Interviewer: What surface of the target does this binder cover?

Designer: A mostly helical face of a putative pterin-4-alpha-carbinolamine dehydratase from Alteromonas mediterranea, where hydrophobic patches lie among lysines and glutamates. The binder is an antibody Fv.

Interviewer: Here is the target sequence: MATKLVESEIENKLEALNALITDDTPWERSGDSIKKTFTFKSFIRAFGWMSQMAIWAEKLKHHPEWFNVYNKVEVTLTTHDAGGLTELDFSLAEKMEKFK

And here is the starting Fv: VH: EVQLVESGGGLVQPGGSLRLSCAASGFTISKIEMNWVRQAPGKGLEWVGEIRTDGKEVTTHYAESVKGRFTISRDDSKNSLYLQMNSLKTEDTAVYYCARDFIDYKFYENPGLNGNPWGQGTTVTVSS VL: DIVMTQTPLSLSVTPGQPASISCKSSQSDPFGVGSMLLNWVLQKPGQSPQRLIYELSDRASGVPDRFSGSGSGTDFTLKISRVEAEDVGVYYCMQILDPITFGQGTKLEIK

Predicted starting complex, target first:
Amino acid sequence: MATKLVESEIENKLEALNALITDDTPWERSGDSIKKTFTFKSFIRAFGWMSQMAIWAEKLKHHPEWFNVYNKVEVTLTTHDAGGLTELDFSLAEKMEKFK
Amino acid sequence: EVQLVESGGGLVQPGGSLRLSCAASGFTISKIEMNWVRQAPGKGLEWVGEIRTDGKEVTTHYAESVKGRFTISRDDSKNSLYLQMNSLKTEDTAVYYCARDFIDYKFYENPGLNGNPWGQGTTVTVSS
Amino acid sequence: DIVMTQTPLSLSVTPGQPASISCKSSQSDPFGVGSMLLNWVLQKPGQSPQRLIYELSDRASGVPDRFSGSGSGTDFTLKISRVEAEDVGVYYCMQILDPITFGQGTKLEIK
């Protein structure tokens, strides 16, 4: 089980994660989670991206909370078993950005 | 320093048994997927099987060519991976490599897990 | 199982010249789910395999920038912009969906 990050580690990892983004929408801290809404050109592109992220979620053994309407995917990442954020939340977020 | 060292290879007759070991250092073996991959003389790489932890359960999967004859196990207290090979055939002659999983853990706290995933190999020869 | 087919199986290159190795997957990949996990492995003579490319196009630590990976769908390519003597060995493409499978290998030699 991954270890809950302390606040300084979270701040550093969030800053590093947001240095990777290619759109205007940074990841934002929300309590024990980080959140981002992804917007795609179409539903098929949003769904295709979600299918890719399902592969990464299974490989990392870490799965997102997400909601999809048409071309938008609202993503929330947290580690329930740790009661907060872990490195796995940031690892999955990095793949979400890399393969967007 | 992440390191994988295989041992236990040797010469064995068809129908015999052999147990290979892979000692891991620099990371905790139970936290990631571990693999066995083999290479017959003059041939390409062939995946043999994997072991991983799914929640509290340890699961294994095998290539069809070895299923029922090979068993992968792990001793977490020794940080070691094992391959028990039974009912050996001449086709099992190969260099056997252990390997950690092949994914990148960019934000994971052990950066050594992003280096080379392959061990050094140990040679198994099955012949009369 | 996903079959990975490499061409050519053998390649002889004059030092300083480019080289290109093709890898094709037997499985249709309409959303690119498998392509993002494609790896390339180099096995130099007498050595164990080493990671060369991961996640389709990312170079492993210490791999020179003359190596590049690309592809989409079922078609993948490894390119070496200028072959050097140290590049000799066998190159494998590898996919890491279940189960892991490798291409047959492409032996690179210097002529």

How should I read the comparisons?

Designer: Every structure and outcome is a computed prediction, and none has been confirmed by experiment. H: and L: mark the binder's heavy and light chains, and residues without a prefix belong to the target. Numbering runs sequentially along each chain.

Interviewer: What happens with G to F at position L:32 and M to Q at position L:36?

Designer: The mutant ties with the start in silico, so neither replacement is kept. In CDR-L1, L:M36 rests against Q52, W56 and F99. Glutamine still touches both aromatic residues and hydrogen bonds to Q52 and W56, while L:F32 adds a backbone hydrogen bond with Q52. The extra bonds bring no net gain.

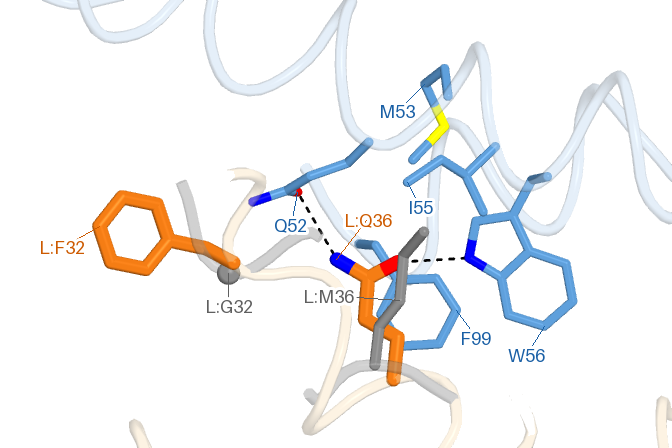
The replacements L:M36Q and L:G32F near Q52, W56 and F99, with old side chains gray, new ones orange and target residues blue. The close-ups each come from a single predicted structure, whose polar contacts are dashed; only those that persist from model to model count as bonds in the text.

Interviewer: And K to S at position H:31, D to P at H:104 and Y to S at H:108?

Designer: Predicted performance is unchanged, and the start stays. Position H:31 has no stable contact either way, and H:104 only grazes K95. Serine gives up the packing of H:Y108 against E87, while CDR-H2 trades a salt bridge to K61 for packing against K61 and M1.

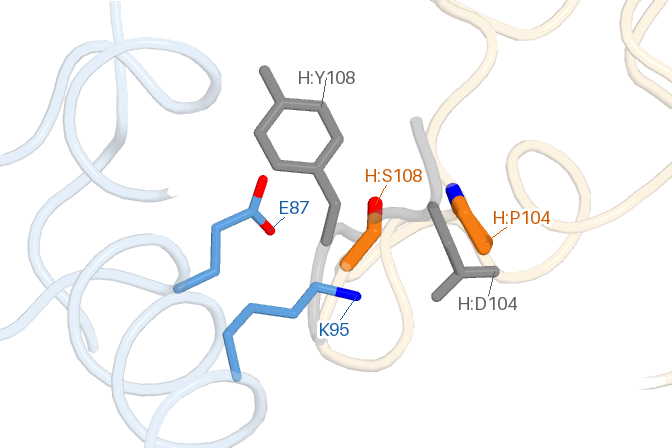
H:Y108S and H:D104P, shown with E87 and K95.

Interviewer: What about I to V at position H:103?

Designer: It comes out level in silico and is not retained. This CDR-H3 residue lies against W56 and K59 in both forms, so isoleucine's extra carbon seems dispensable here.

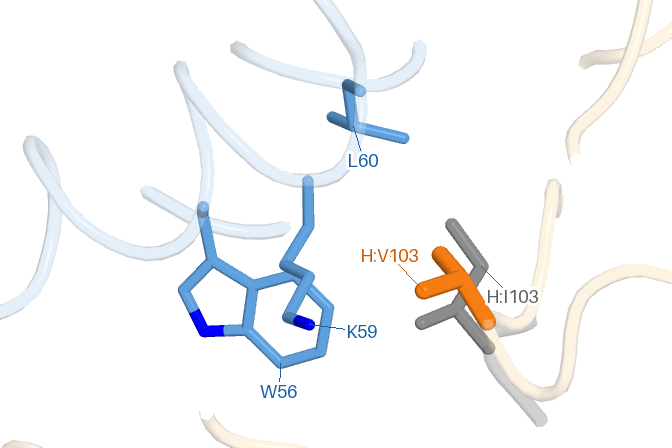
H:I103V beside W56, K59 and L60.

Interviewer: How about D to Y at position H:54, F to Y at H:107 and L to F at L:37?

Designer: This mutant underperforms in silico and is dropped. Originally H:D54 forms a salt bridge with K61, L:L37 touches W56, and H:F107 nestles among K13, A16, L17, L20, F90 and E94. The mutant cannot be placed reliably. A hydroxyl may suit that largely nonpolar pocket poorly, but any of the three replacements could be responsible.

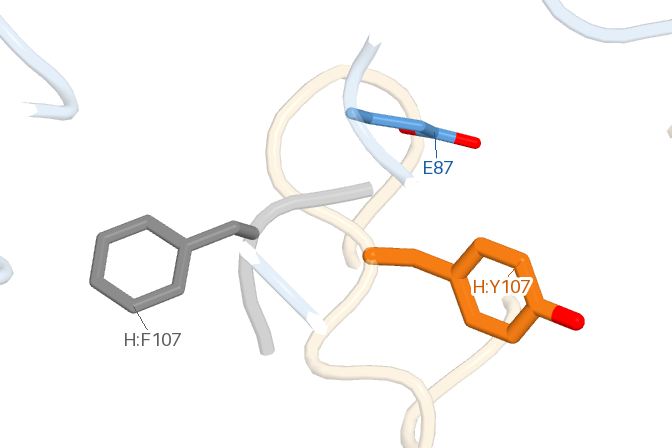
H:F107Y with E87, the old binder overlaid on the new pose.

Interviewer: And F to K at position H:107 with F to N at L:31?

Designer: The pair underperforms by a wide margin in silico, so the start stands. Again, no dependable binding arrangement emerges. Putting a charge into the H:F107 pocket is plausibly costly, although L:F31, which has a backbone hydrogen bond with Q52, changes too.

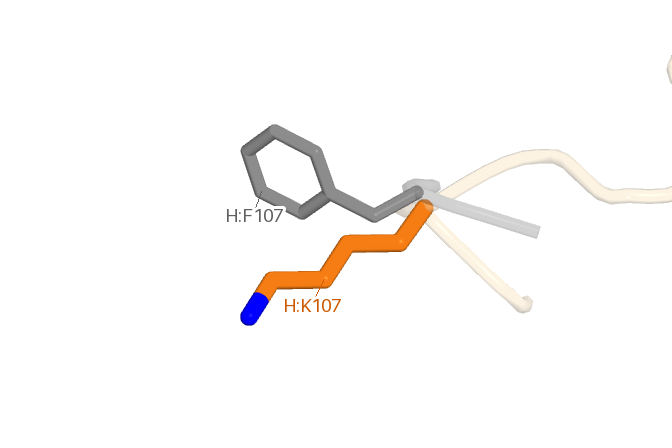
H:F107K, with the old binder superimposed on the new pose and no target residue near enough to draw.

Interviewer: What does V to F at position L:33 do?

Designer: It outperforms the start in silico and becomes the best design so far. Valine in this CDR-L1 position touches Q52 and I55; phenylalanine keeps both and reaches S51 as well. The gain belongs to this lone replacement, probably because the ring covers more of the helix surface.

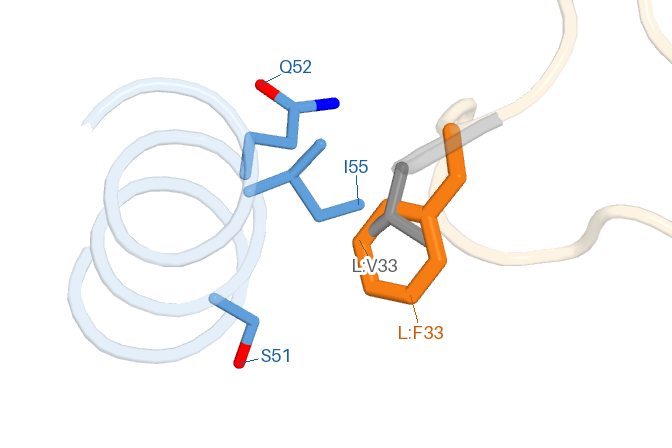
L:V33F against S51, Q52 and I55.

Interviewer: On that background, what about I to V at position H:103, M to S at L:36 and L to F at L:37?

Designer: In silico it underperforms, and none of the three is taken up. All the original side chains touch W56, so reshaping them together may disturb the fit around it. The modelled placement is too uncertain to check that.

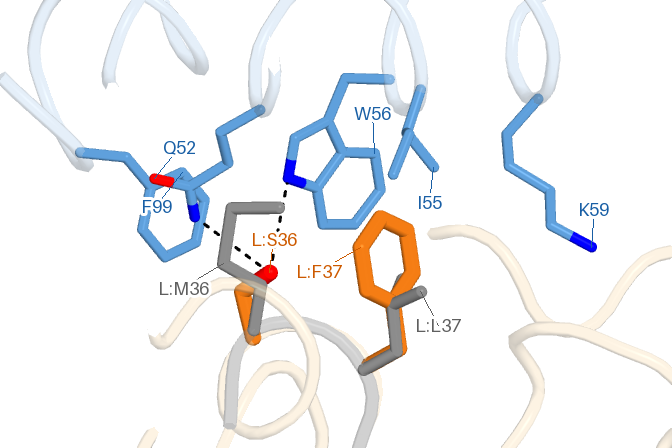
L:M36S and L:L37F near Q52, I55, W56, K59 and F99.

Interviewer: And Y to S at position H:108 with M to S at L:36?

Designer: This one probably underperforms in silico, and it is set aside. H:S108 exchanges packing against E87 and L88 for a hydrogen bond to E87. L:S36 hydrogen bonds to Q52 and W56, but both it and L:F33 lose touch with I55. The new bonds may not repay the lost packing.

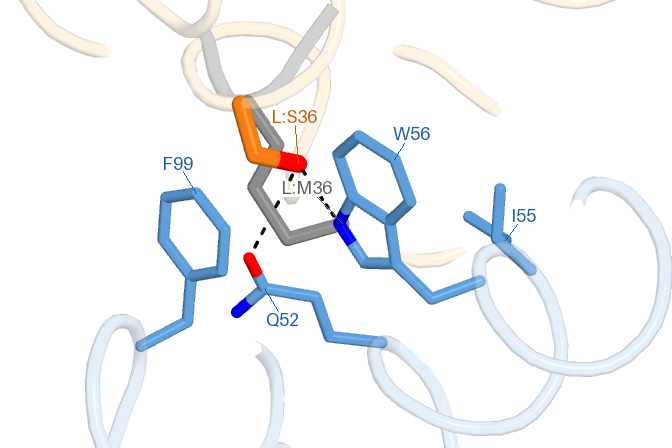
L:M36S among Q52, I55, W56 and F99.

Interviewer: What comes of D to Y at position H:54 and K to P at H:106?

Designer: Together they underperform in silico and are discarded. Tyrosine removes a negative charge near E58, contacts K61, and hydrogen bonds to E58 and the target's H63. Proline still touches E94, but its CDR-H3 neighbours lose backbone hydrogen bonds with S91 and K95 and packing against E87. Those losses may outweigh the tyrosine's contacts.

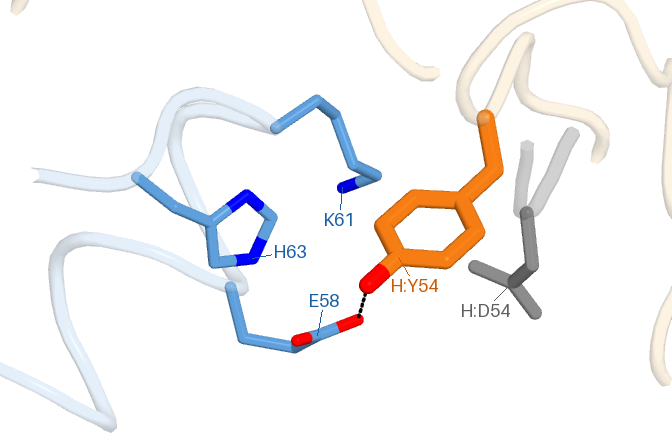
H:D54Y with the target's E58, K61 and H63.

Interviewer: What about L to F at position L:37 alone?

Designer: It matches the best design so far in silico, without displacing it. Leucine touches only W56, whereas the ring also reaches I55 and K59. Meanwhile L:M36 and L:L97 lose contact with I55, so packing seems merely redistributed.

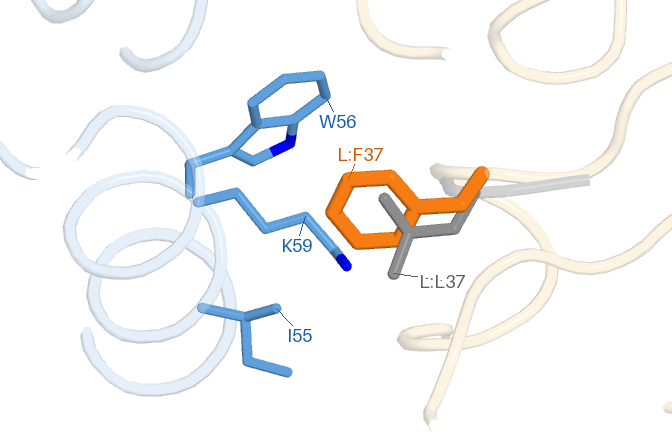
L:L37F next to I55, W56 and K59.

Interviewer: And M to N at position L:36?

Designer: Asparagine underperforms in silico, so methionine stays. The shorter, polar side chain hydrogen bonds to Q52 and still meets W56 and F99, but no longer reaches I55. Elsewhere, H:I103 comes away from W56, and H:Y108 from E87 and L88. Reach may matter more here than a hydrogen bond.

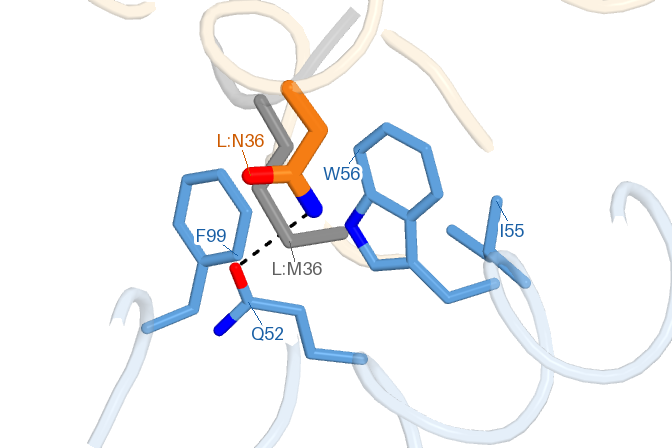
L:M36N with Q52, I55, W56 and F99.

Interviewer: How do E to N at position H:109 and L to A at H:113 fare?

Designer: They make no appreciable difference in silico and are not kept. H:E109 forms a salt bridge with K13 but sits near the acidic E9 and E87. Asparagine hydrogen bonds to K13 and E87, shedding attraction and repulsion together, which may cancel. Neither residue at H:113 makes a lasting contact.

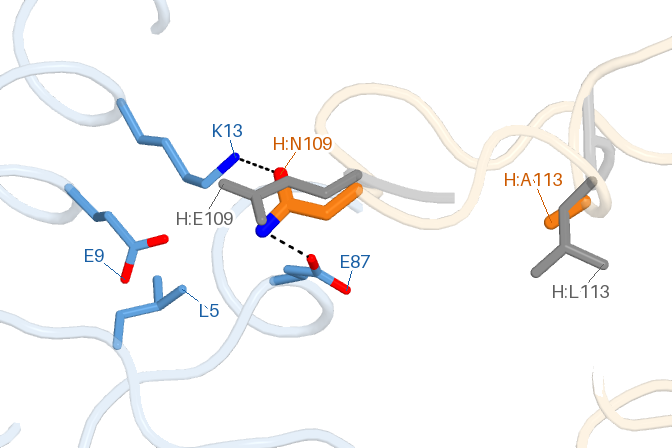
H:E109N and H:L113A, shown with the target's L5, E9, K13 and E87.

Interviewer: What about D to E at position H:104, E to N at H:109 and L to F at L:37?

Designer: This mutant slightly outperforms the best design so far in silico, and all three replacements carry forward. H:E104 preserves the backbone hydrogen bond with K95, H:N109 hydrogen bonds to E9 as well as K13 and E87, and L:F37 spans I55, W56 and K59. The latter two appear in earlier ties and H:E104 is not isolated, so the credit goes to the combination.

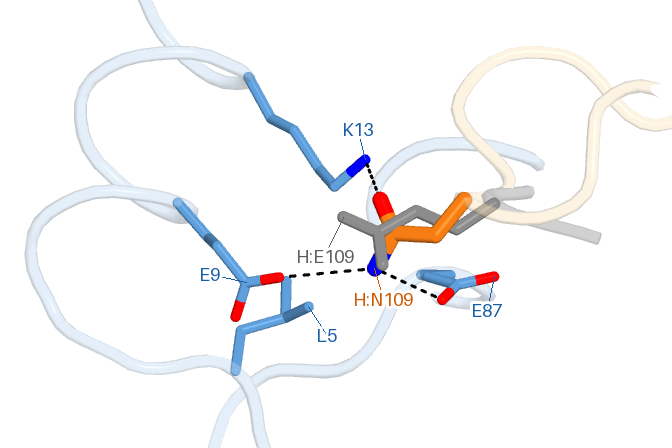
H:E109N among the target's L5, E9, K13 and E87.

Interviewer: And Y to L at position H:105?

Designer: The computed result is a draw, and tyrosine remains. Leucine keeps the contact with L60 and adds S91, while a few contacts elsewhere slip. An aromatic ring appears unnecessary for covering L60.

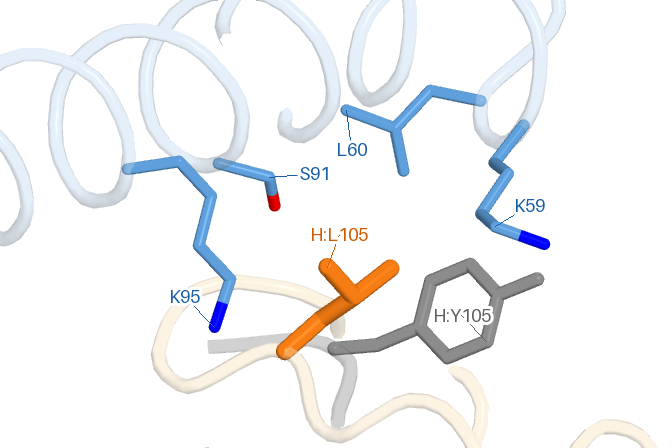
H:Y105L near K59, L60, S91 and K95.

Interviewer: What does M to F at position L:36 give?

Designer: A mutant that underperforms in silico and is dropped. Phenylalanine touches Q52 and F99 but loses W56. Hydrophobicity alone seems insufficient: a rigid ring may not follow the contours that a flexible methionine can.

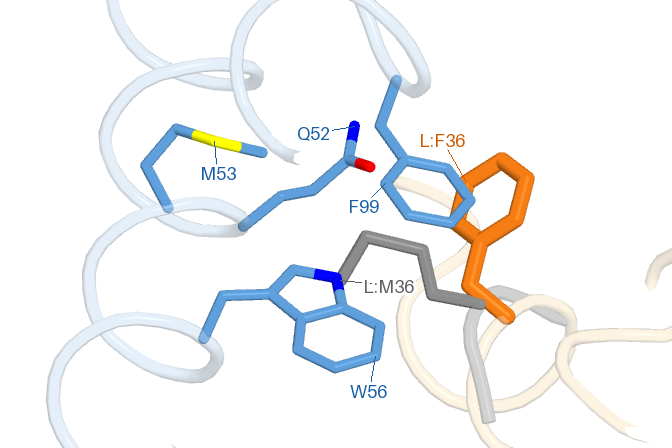
L:M36F beside Q52, M53, W56 and F99.

Interviewer: And K to P at position H:106 with M to S at L:36?

Designer: This pair also underperforms in silico, leaving the best design so far intact. Proline, which has no backbone NH, loses the lysine's backbone hydrogen bond with S91, and the bond between H:E104 and K95 goes too. Serine trades packing against Q52 for a hydrogen bond. A short side chain at L:36 is again a suspect, though not isolated here.

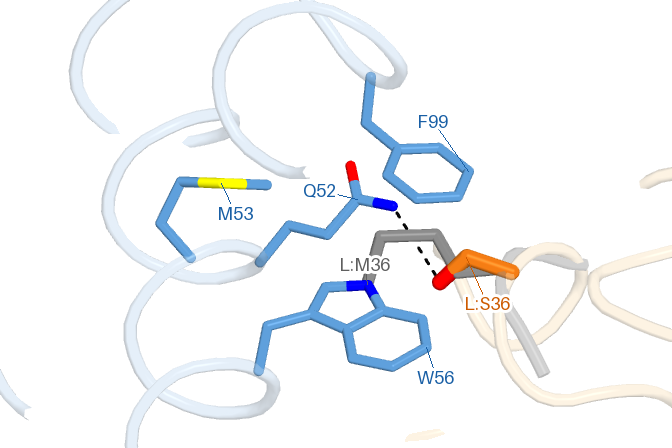
L:M36S beside Q52, M53, W56 and F99.

Interviewer: What happens with R to D at position H:52 and Y to S at H:108?

Designer: By a small margin, they outperform the best design so far in silico, and both are adopted. In CDR-H2, arginine only brushes the likewise positive K61, whereas aspartate forms a salt bridge with it. H:S108 hydrogen bonds to E87 instead of lying against E87 and L88. The charge reversal is an appealing explanation, but its share cannot be separated.

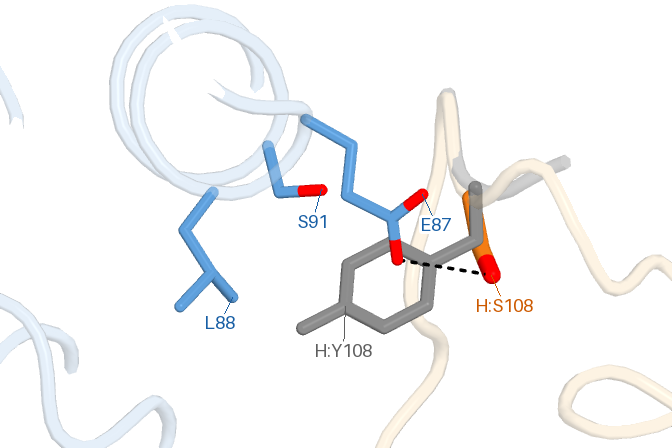
H:Y108S with E87, L88 and S91.

Interviewer: What about K to P at position H:106 by itself?

Designer: It performs comparably in silico, and lysine stays. Proline holds on to E94, while the backbone hydrogen bonds with S91 and, from H:E104, with K95 disappear. The contacts don't explain why that costs so little, but the result cautions against blaming proline alone for the earlier pairs.

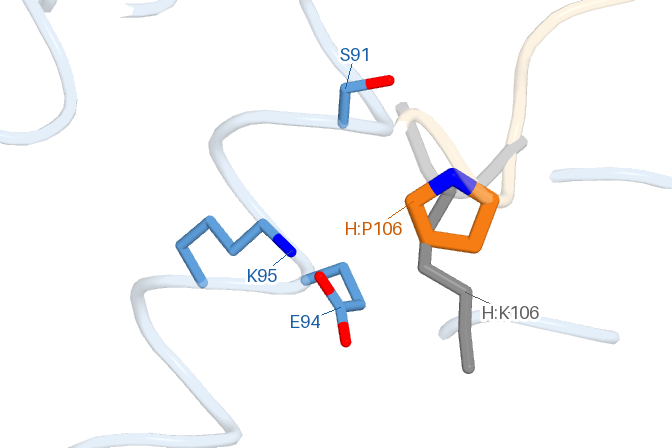
H:K106P near S91, E94 and K95.

Interviewer: And D to Y at position H:54 with I to S at L:96?

Designer: The mutant narrowly outperforms the best design so far in silico and takes its place. Tyrosine lies against E58, where aspartate puts two negative charges close together. In CDR-L3, L:S96 keeps the backbone hydrogen bond with K59 and L:L97 gains one, while H:K106 forms a salt bridge with E94. Relieving repulsion may help, but H:Y54 also appears in an underperforming pair, so any benefit seems to depend on context.

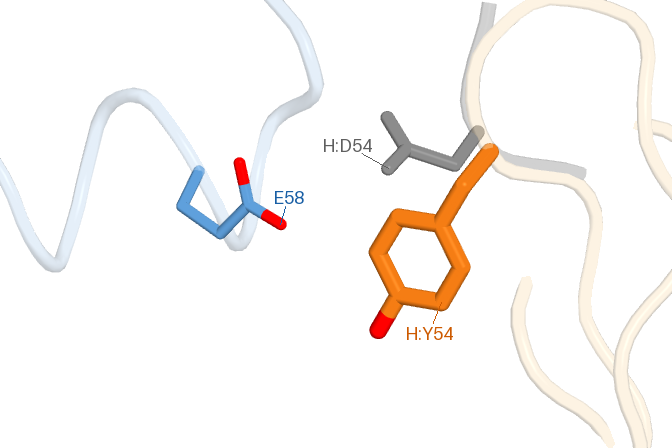
H:D54Y next to E58.

Interviewer: Which design is best overall?

Designer: That one. It far outperforms the start in silico, with a moderately confident predicted interface. It carries H:D52, H:Y54, H:E104, H:S108, H:N109, L:F33, L:F37 and L:S96.

Its sequence is: VH: EVQLVESGGGLVQPGGSLRLSCAASGFTISKIEMNWVRQAPGKGLEWVGEIDTYGKEVTTHYAESVKGRFTISRDDSKNSLYLQMNSLKTEDTAVYYCARDFIEYKFSNNPGLNGNPWGQGTTVTVSS VL: DIVMTQTPLSLSVTPGQPASISCKSSQSDPFGFGSMFLNWVLQKPGQSPQRLIYELSDRASGVPDRFSGSGSGTDFTLKISRVEAEDVGVYYCMQSLDPITFGQGTKLEIK

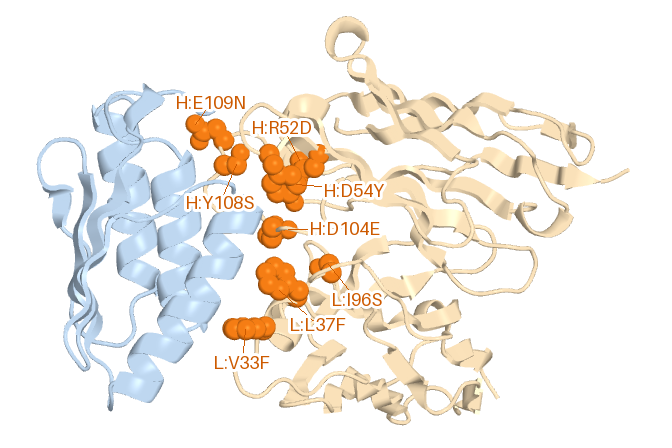
The whole final complex, with the target pale blue, the binder pale orange and side chains that differ from the start as orange spheres.

Interviewer: So what does this target want from a binder?

Designer: The predictions favor covering two hydrophobic areas. One is the pocket lined by A16, L17, L20 and F90, which holds H:F107. The other surrounds I55 and W56, covered by L:F33, L:M36, L:F37 and an aliphatic residue at H:103. Phenylalanine at L:33 is the only replacement that improves the prediction on its own. Position L:36 seems to need a long, flexible side chain: methionine serves, and glutamine is tolerated in one pairing.

Around those areas, the predictions favor matching the local charge, although those gains come only in combinations. That means an acid at H:52 facing K61, uncharged hydrogen bonding residues at H:108 and H:109 near E87 and E9, and, in this setting, tyrosine at H:54 beside E58. The unchanged L:E55 and L:D58 supply salt bridges to the K95 and K98 patch.

They disfavor short polar residues or a rigid ring at L:36, and they suggest caution over a hydroxyl or charge at H:107, though neither is examined alone. Extra hydrogen bonds are not enough by themselves to improve predicted binding, so check what packing is given up to make them.